Engineer: One leucine stands out at this site, on a loop where several binder side chains converge. It belongs to the target, a bacterial HIT domain-containing protein, and the binder is a 64-residue minibinder.

Target: MQECIFCKIIKKESPANIVFEDNVCSVFSPLNPITRGHVLIIPKVHFRDIFDIDTDILTQTISRAQKIAQDIINKNKATGVNLLHASGKDAQQSVFHFHFHLVPRYPNDGLDLWLKNKL

Starting binder: NDFDFNLTMEEIEKEFKELYDDIKEKGLENGIKVFEEEMKKLGENASKEEKAEALEDLYQLYNA

Modelled complex:
């Protein structure tokens, strides 16, 4: 039986590029970020997905996402953010520990992360 | 959860090299540091099971 990699990072059993941490959340880079400042925002308590997570913890987690986004705008000169979440295999959730992607955006960065599929 | 623990030691070492080469080629400085820290903690004499677990963890963090 294999422990969740995000739980291992929270326990300091596996390394990560931790950007911010408090009593509710850990925030760290994925190994393959798609923009400068791309981070994962995860609650320290393990919940699988949006159907599982405690509402109070969900609220606190998205509040941290707001603060991180504000910091990135100020520090990185980002001009926008995408806040993304996937719950379930068919939504392409790859790690079954609830998390948000926060993806900073920059002028002409060339990414298309929006809901455009077959107009 | 879909990681194949039936890989040979040779296949595991090949996957470590391919992942490391990829993040180095992309210039992912923080990723390189994290990969190298994981390898240091794992150690040269880690079991096949320990190496496979570390490889799966790194791939999950890469694909997250």
């Amino acid at each position: 039986m294999q422990e969740c990699i995000f739980c291992k990072i929270i326990k300091k059993e596996s390394p990560a590029n931790i950007v911010f941490e408090d009593n509710v959340c850990s925030v760290f880079s994925p190994l393959n970020p798609i923009t400068r400042g791309h981070v994962l925002i995860i609650p320290k308590v393990h919940f699988r997905d949006i159907f599982d997570i405690d509402t109070d913890i969900l609220t606190q987690t998205i509040s941290r996402a707001q603060k991180i986004a504000q910091d990135i705008i100020n520090k990185n000169k980002a001009t926008g953010v995408n806040l993304l979440h996937a719950s379930g295999k068919d939504a392409q959730q790859s790690v079954f520990h609830f998390h948000f992607h926060l993806v900073p955006r920059y002028p002409n960065d060339g990414l298309d992360l929006w809901l455009k599929n077959k107009l | 959860n879909d990681f194949d623990f039936n890989l040979t030691m040779e296949e595991i070492e090949k996957e470590f090299k391919e992942l490391y080469d990829d993040i180095k080629e992309k210039g992912l400085e923080n990723g390189i540091k994290v990969f190298e820290e994981e390898m240091k903690k794992l150690g040269e004499n880690a079991s096949k099971e320990e190496k496979a677990e570390a490889l799966e963890d790194l791939y999950q963090l890469y694909n997250a």

Analyst: That is target L31. All structures and effects here are computed, with no experimental confirmation. Each variant is compared with the template, the best design so far. Substitutions are always in the binder, and the residues they contact are the target's.

Engineer: Rate N to F at position 30, K to R at 48 and A to V at 54. Of these, only N30, in helix 3, has a steady contact, with target N17.

Analyst: Harmful, the prediction says. F30 reaches target A16 and L31 as well, but binder V34 loses A16, so the ring may just displace existing packing.

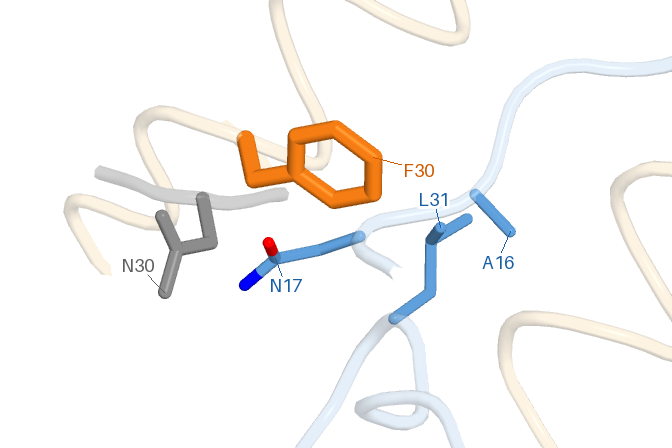
N to F at position 30 near target A16, N17 and L31, with the old side chain gray, the new orange and the target blue. Dashes in these pictures mark polar contacts in a single prediction; the text counts only contacts that most of the models share.

Engineer: What do I to M at position 23, E to F at 38 and E to S at 56 do to affinity? I23 grazes target L31, E38 rests on P15, and E56 brushes Q2.

Analyst: They raise predicted affinity, and this becomes the template. M23 settles against target L31, F38 covers S14 and P15, and S56 hydrogen-bonds to Q2. An aromatic face plausibly suits proline better than a carboxylate does, though the credit is shared.

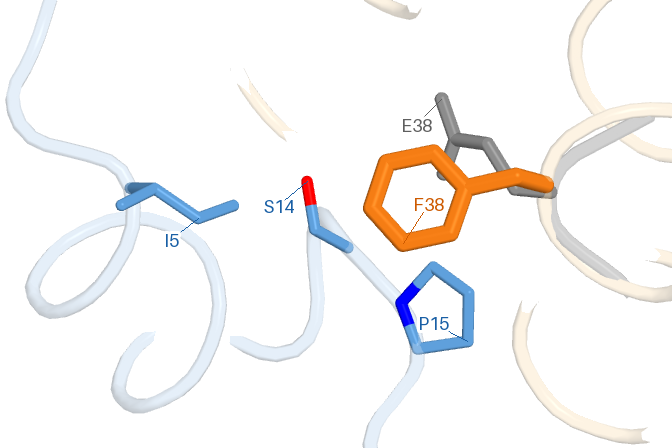
E to F at position 38, with target I5, S14 and P15.

Engineer: Does binding improve with K to R at position 48, Q to A at 60 and A to P at 64? K48 has no steady partner, Q60 meets target I5, and the terminal A64 skims P30, L40, S94 and H101.

Analyst: Yes, predicted affinity improves, and all three carry forward. A60 makes less contact, but P64 nestles against target P30, L40 and H101, its backbone hydrogen-bonding to H101. The rigid ring probably anchors the chain end in that pocket.

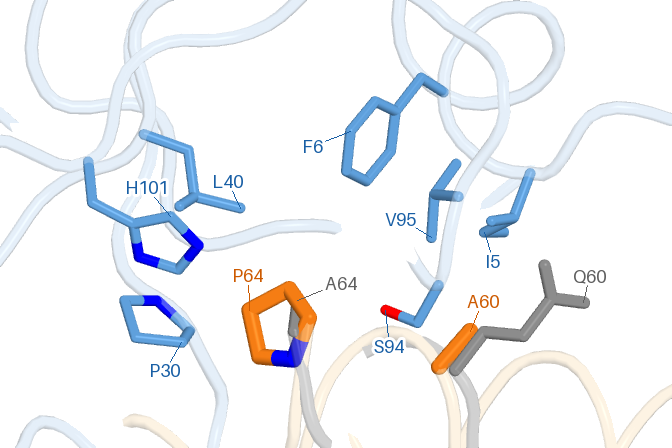
A to P at position 64 and Q to A at 60, with target I5, P30, L40 and H101.

Engineer: Rate K to A at position 17, N to Y at 30 and P to A at 64. K17 is off the interface, N30 meets target N17, and P64 occupies the pocket.

Analyst: Very harmful, most likely. Y30 keeps target N17, but A64 sits loosely, and binder L61 loses its backbone bond to L31. The loosening may spread from the chain end.

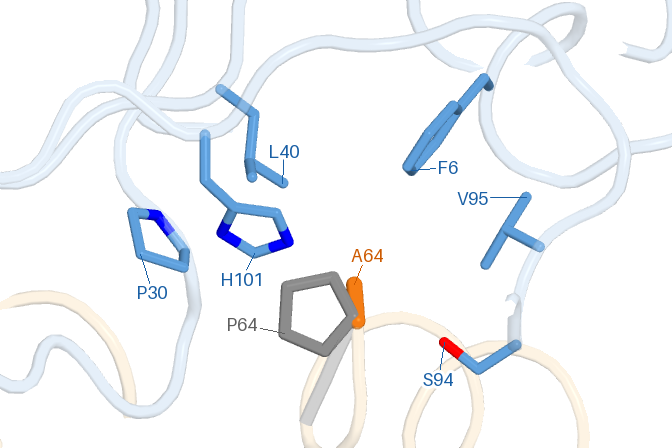
P to A at position 64, with target P30, L40 and H101.

Engineer: What comes of N to S at position 1, D to V at 4, G to S at 31 and E to Q at 37? The first two have no steady partner, G31 grazes target L31, and E37 touches P15.

Analyst: Computed affinity rises, making this the template. Q37 keeps target P15, while S31 touches L31 and hydrogen-bonds to its backbone. Binder Y62 gains a backbone bond to N32. A small hydroxyl seems to suit this loop, though it is not tested alone.

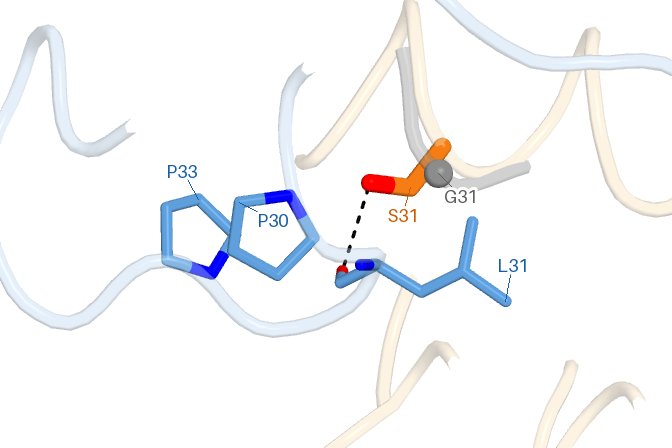
G to S at position 31, with target P30, L31 and P33.

Engineer: Do V to E at position 34, Q to Y at 37, K to R at 41 and P to A at 64 help? V34 spans target P15, A16, N17 and L31, Q37 touches P15, K41 brushes E13, and P64 holds the pocket.

Analyst: No, predicted affinity drops sharply. Y37 keeps target P15, but E34, R41 and A64 make only faint contact. Putting a charge on the largely nonpolar patch under V34 probably compounds the loss of proline.

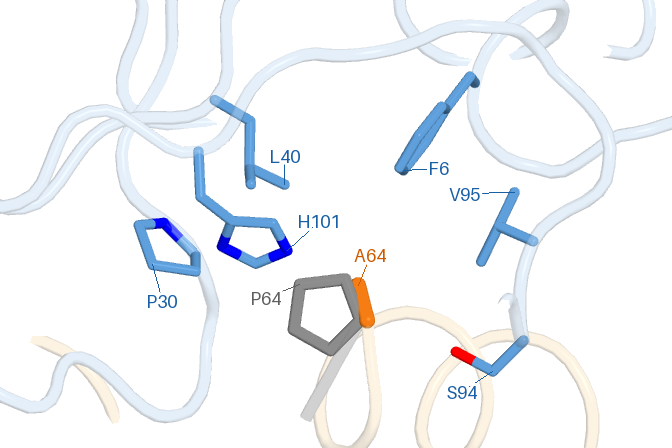
P to A at position 64, beside target F6, L40 and H101.

Engineer: Rate F to L at position 16, K to A at 17 and K to R at 51. None has a steady target contact.

Analyst: Neutral, most likely, so the template stays. The replacements stay off the interface too. This suggests A17 was not behind the earlier large drop.

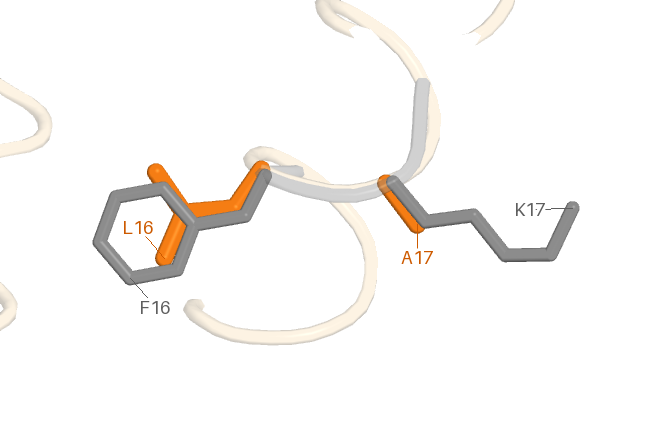
F to L at position 16 and K to A at 17, with no target residue close enough to draw.

Engineer: What about S to A at position 31, I to V at 32 and P to A at 64? S31 bonds to target L31, I32 has no steady partner, and P64 bonds to H101.

Analyst: They reduce modelled affinity. A31 still touches target L31 but has no hydroxyl to offer, and A64 loses the bond to H101. Either loss could be responsible.

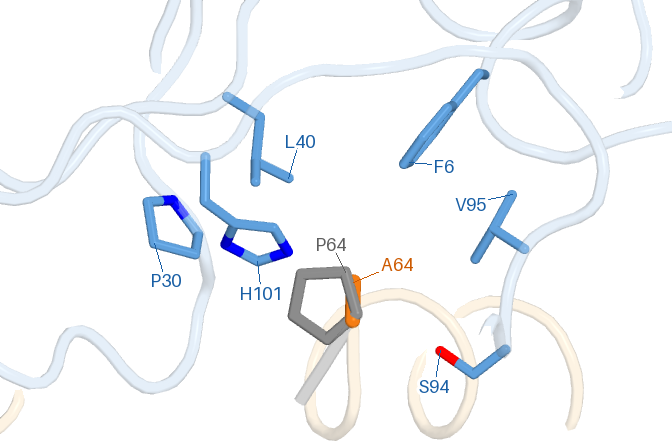
P to A at position 64, near target L40, V95 and H101.

Engineer: Is affinity better with Q to E at position 37, F to I at 38 and S to A at 56? Q37 and F38 share target P15, F38 also covers S14, and S56 bonds to Q2.

Analyst: No, predicted affinity is about steady. E37 and I38 keep target P15, while the S14 contact and the serine's bond disappear. Those two appear dispensable, and a nonpolar side chain over the proline may suffice.

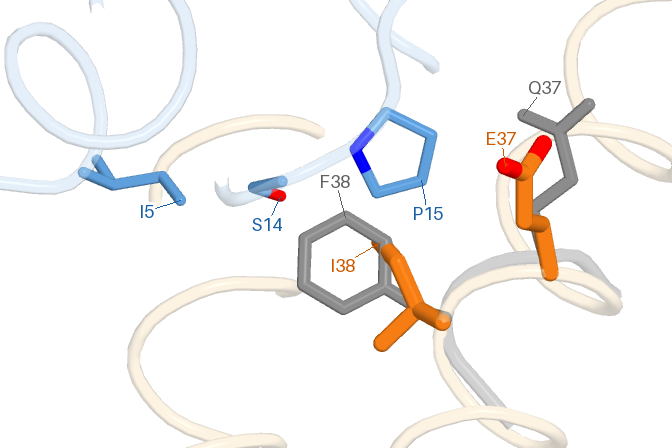
F to I at position 38 and Q to E at 37, with target I5, S14 and P15.

Engineer: Rate K to Y at position 26, A to M at 60 and P to V at 64. K26 bonds to target N32, A60 skims I5 and V95, and P64 lies against P30, L40 and H101.

Analyst: Neutral in the prediction. Y26 loses its partner, M60 reaches target I5, and V64 contacts L40, V95, H99 and H101. Compact valine seems able to replace proline, although M60 could be offsetting a loss.

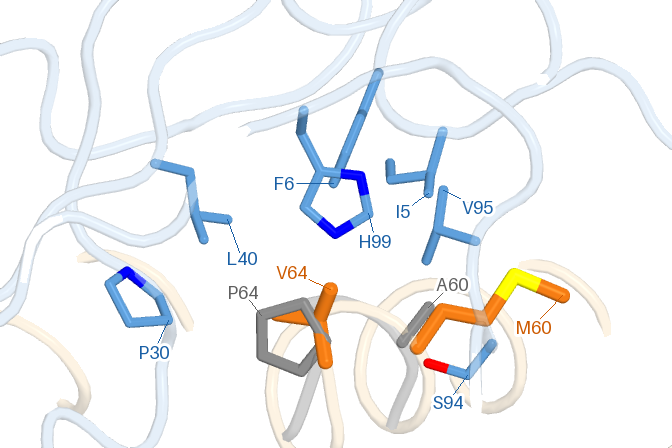
P to V at position 64 and A to M at 60, with target I5, L40, V95 and H99.

Engineer: What do L to E at position 28, S to G at 31 and S to R at 56 do? L28 rests on target P33, while the serines bond to L31 and Q2.

Analyst: They reduce predicted affinity. E28 keeps target P33 and R56 bonds to Q2, but G31 loses the backbone bond. R56 also brings positive charge near target K8, which may repel it.

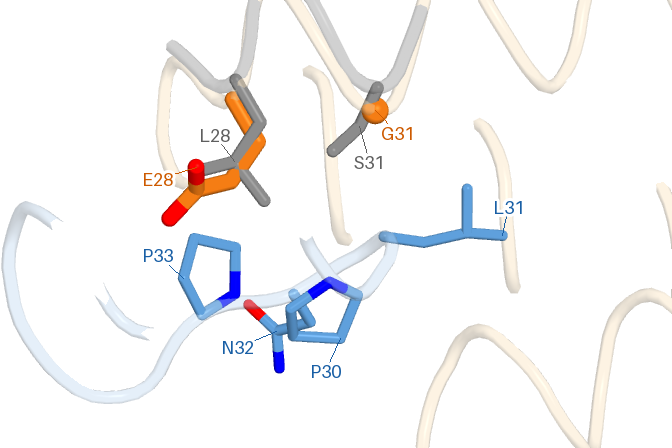
L to E at position 28 and S to G at 31, with target L31, N32 and P33.

Engineer: Do E to R at position 15, E to K at 29, N to F at 30 and S to G at 31 improve things? The glutamates have no steady partner, N30 meets target N17, and S31 bonds to L31.

Analyst: No, computed affinity drops. R15 and K29 stay off the target, F30 keeps N17, and G31 hardly reaches L31. Losing the hydroxyl is a plausible cause, but F30 has also appeared in a weaker variant before.

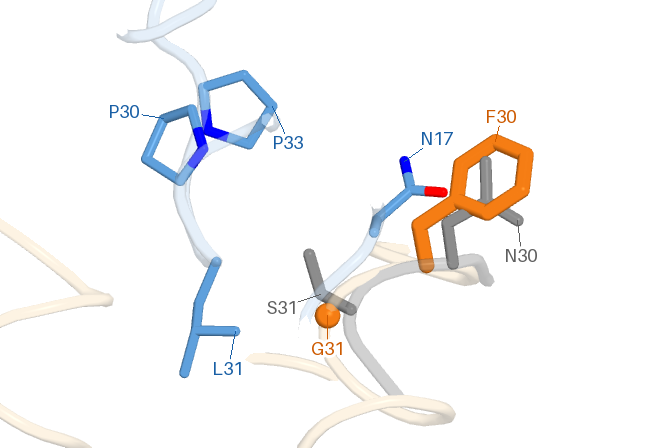
S to G at position 31 and N to F at 30, with target N17, L31 and P33.

Engineer: Rate F to Y at position 5, M to A at 23 and L to A at 28. F5 brushes target Q2, M23 now only grazes L31, and L28 rests on P33.

Analyst: Harmful, most likely. Y5 gains a hydrogen bond to target Q2, but neither alanine keeps a steady contact. Nonpolar bulk beside the target loop may matter more than that bond.

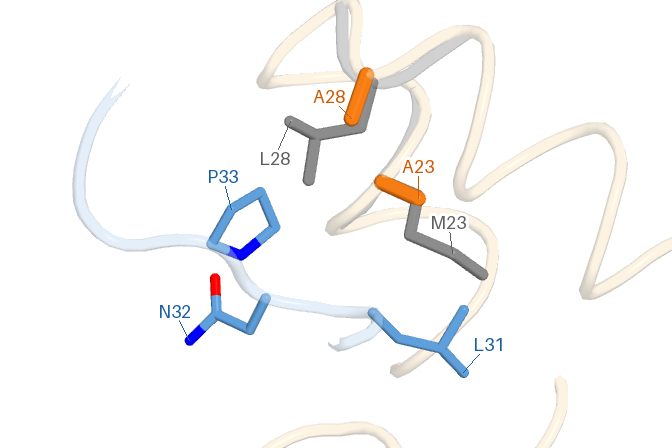
L to A at position 28 and M to A at 23, with target L31, N32 and P33.

Engineer: What happens with S to N at position 1, S to A at 31 and P to A at 64? S1 has no steady partner, while S31 and P64 bond to target L31 and H101.

Analyst: Predicted affinity falls. N1 stays off the target and both bonds vanish, as with this alanine pair before. Their separate costs remain unresolved.

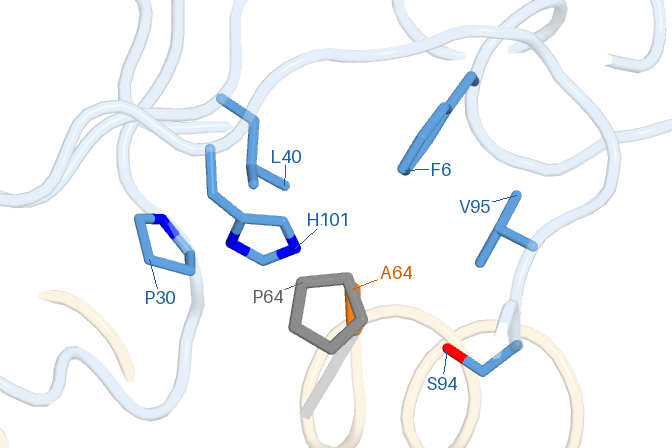
P to A at position 64, among target P30, L40, S94 and H101.

Engineer: Does binding gain from Q to Y at position 37, S to Y at 56 and P to F at 64? The originals contact target P15, Q2 and the pocket, respectively.

Analyst: No, modelled affinity drops steeply. The tyrosines retain target P15 and Q2, but F64 finds no steady contact, and binder E53 loses its salt bridge to K8. Phenylalanine is probably too large for the pocket.

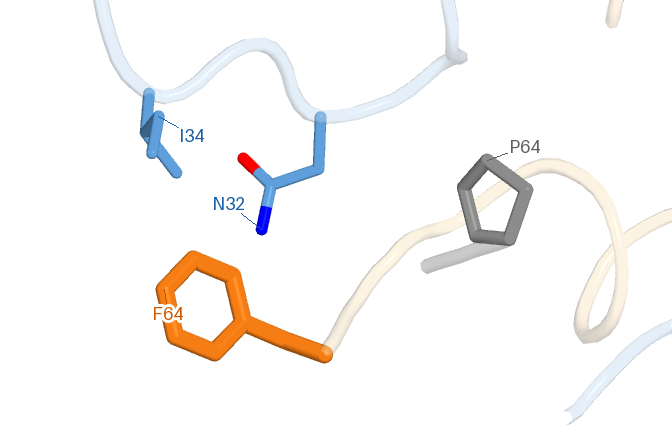
P to F at position 64 near target N32 and I34, with the old binder laid onto the new pose.

Engineer: Rate F to S at position 5, F to Q at 38, E to H at 53 and N to E at 63. F5 brushes target Q2, F38 covers S14 and P15, E53 pairs with K8, and N63 bonds to N32.

Analyst: Harmful, as computed. S5 loses contact and E63 keeps its bond. H53 gives up the salt bridge and Q38 leaves a polar group over target P15, either of which could explain the decline.

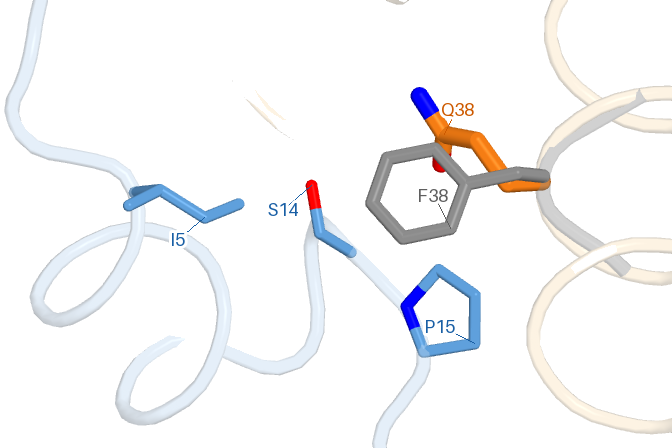
F to Q at position 38, with target I5, S14 and P15.

Engineer: What do L to W at position 28, S to W at 31 and P to Q at 64 do? The originals meet target P33, L31 and the pocket, respectively.

Analyst: They greatly reduce predicted affinity. The binder cannot be placed reliably, so no new contacts can be trusted. Tryptophans crowding the target loop are only a guess at the cause.

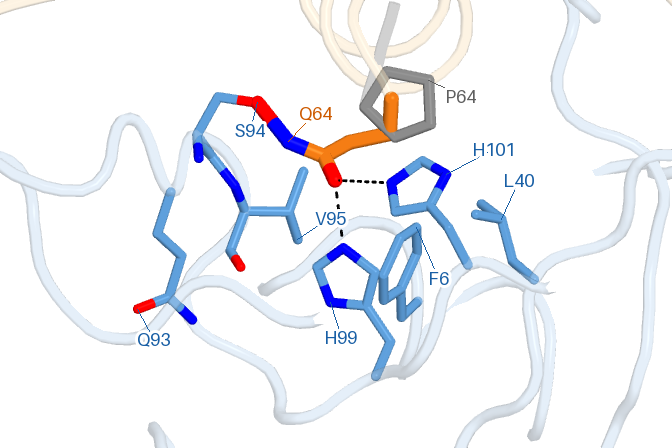
P to Q at position 64, with target F6, L40, H99 and H101.

Engineer: Do K to R at position 26, L to K at 58 and A to L at 60 help? K26 bonds to target N32, L58 grazes L31, and A60 skims I5 and V95.

Analyst: No, predicted affinity drops heavily. R26 keeps the bond, K58 presses on target L31, and L60 reaches I5, S94 and V95. The added contacts do not explain the drop, but burying lysine's charge against leucine might.

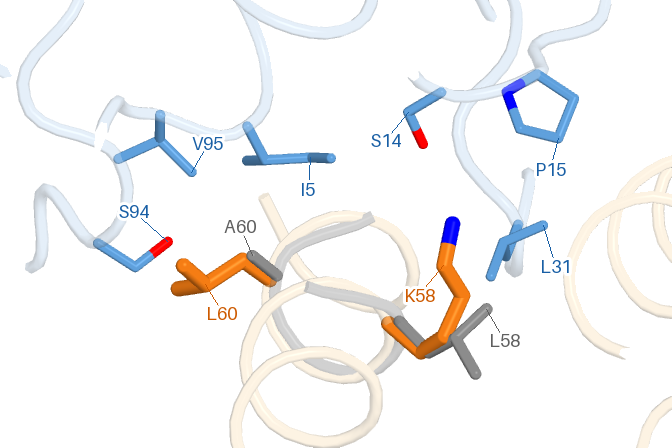
A to L at position 60 and L to K at 58, with target I5, L31, S94 and V95.

Engineer: Rate F to V at position 38, N to A at 63 and P to Y at 64. F38 covers target S14 and P15, N63 bonds to N32, and P64 sits in the pocket.

Analyst: Harmful, most likely. V38 keeps target P15, and A63 loses its bond. Y64 hydrogen-bonds to the backbone of target N32 and I34 but leaves L40, so its wider reach apparently fails to make up for the losses.

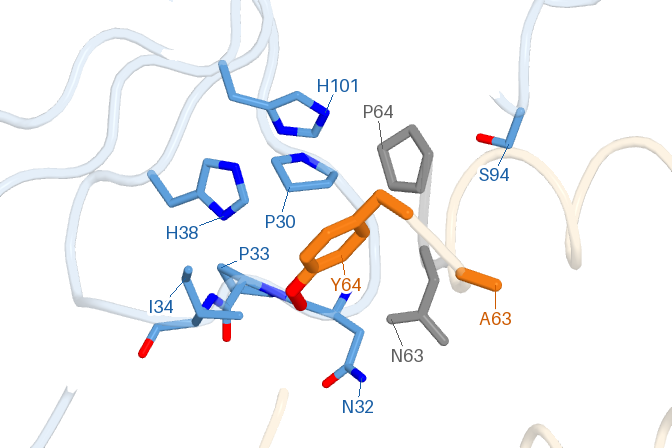
P to Y at position 64 and N to A at 63, with target P30, N32, I34 and H101.

Engineer: Which design is best overall?

Analyst: The template that introduced S31, which also carries S1, V4, M23, Q37, F38, R48, S56, A60 and P64. Its predicted binding is far better than the start's, with a confidently modelled interface.

Final binder: SDFVFNLTMEEIEKEFKELYDDMKEKGLENSIKVFEQFMKKLGENASREEKAEALSDLYALYNP

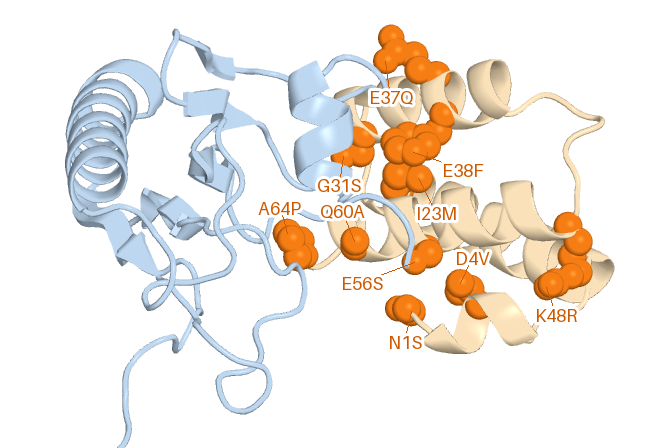
The final complex, with the target pale blue, the binder pale orange and side chains that differ from the start as orange spheres.

Engineer: What does this target want from a binder?

Analyst: The predictions favor nonpolar cover: binder L61 against target I5, F6, I9 and L31, V34 across P15 to N17 and L31, L28 on P33, and phenylalanine or isoleucine at 38 over P15. They favor serine at 31 for the backbone of target L31, with binder L61 and Y62 making backbone bonds to the same loop. Acidic E53 and D57 suit target K8, and position 64 suits a compact proline, or perhaps valine, beside target L40 and H101.

They disfavor alanine or aromatics at 64, aromatics at 30, charge at 34 or 58, and positive charge near target K8. Since substitutions always come in groups, each of these preferences is an inference.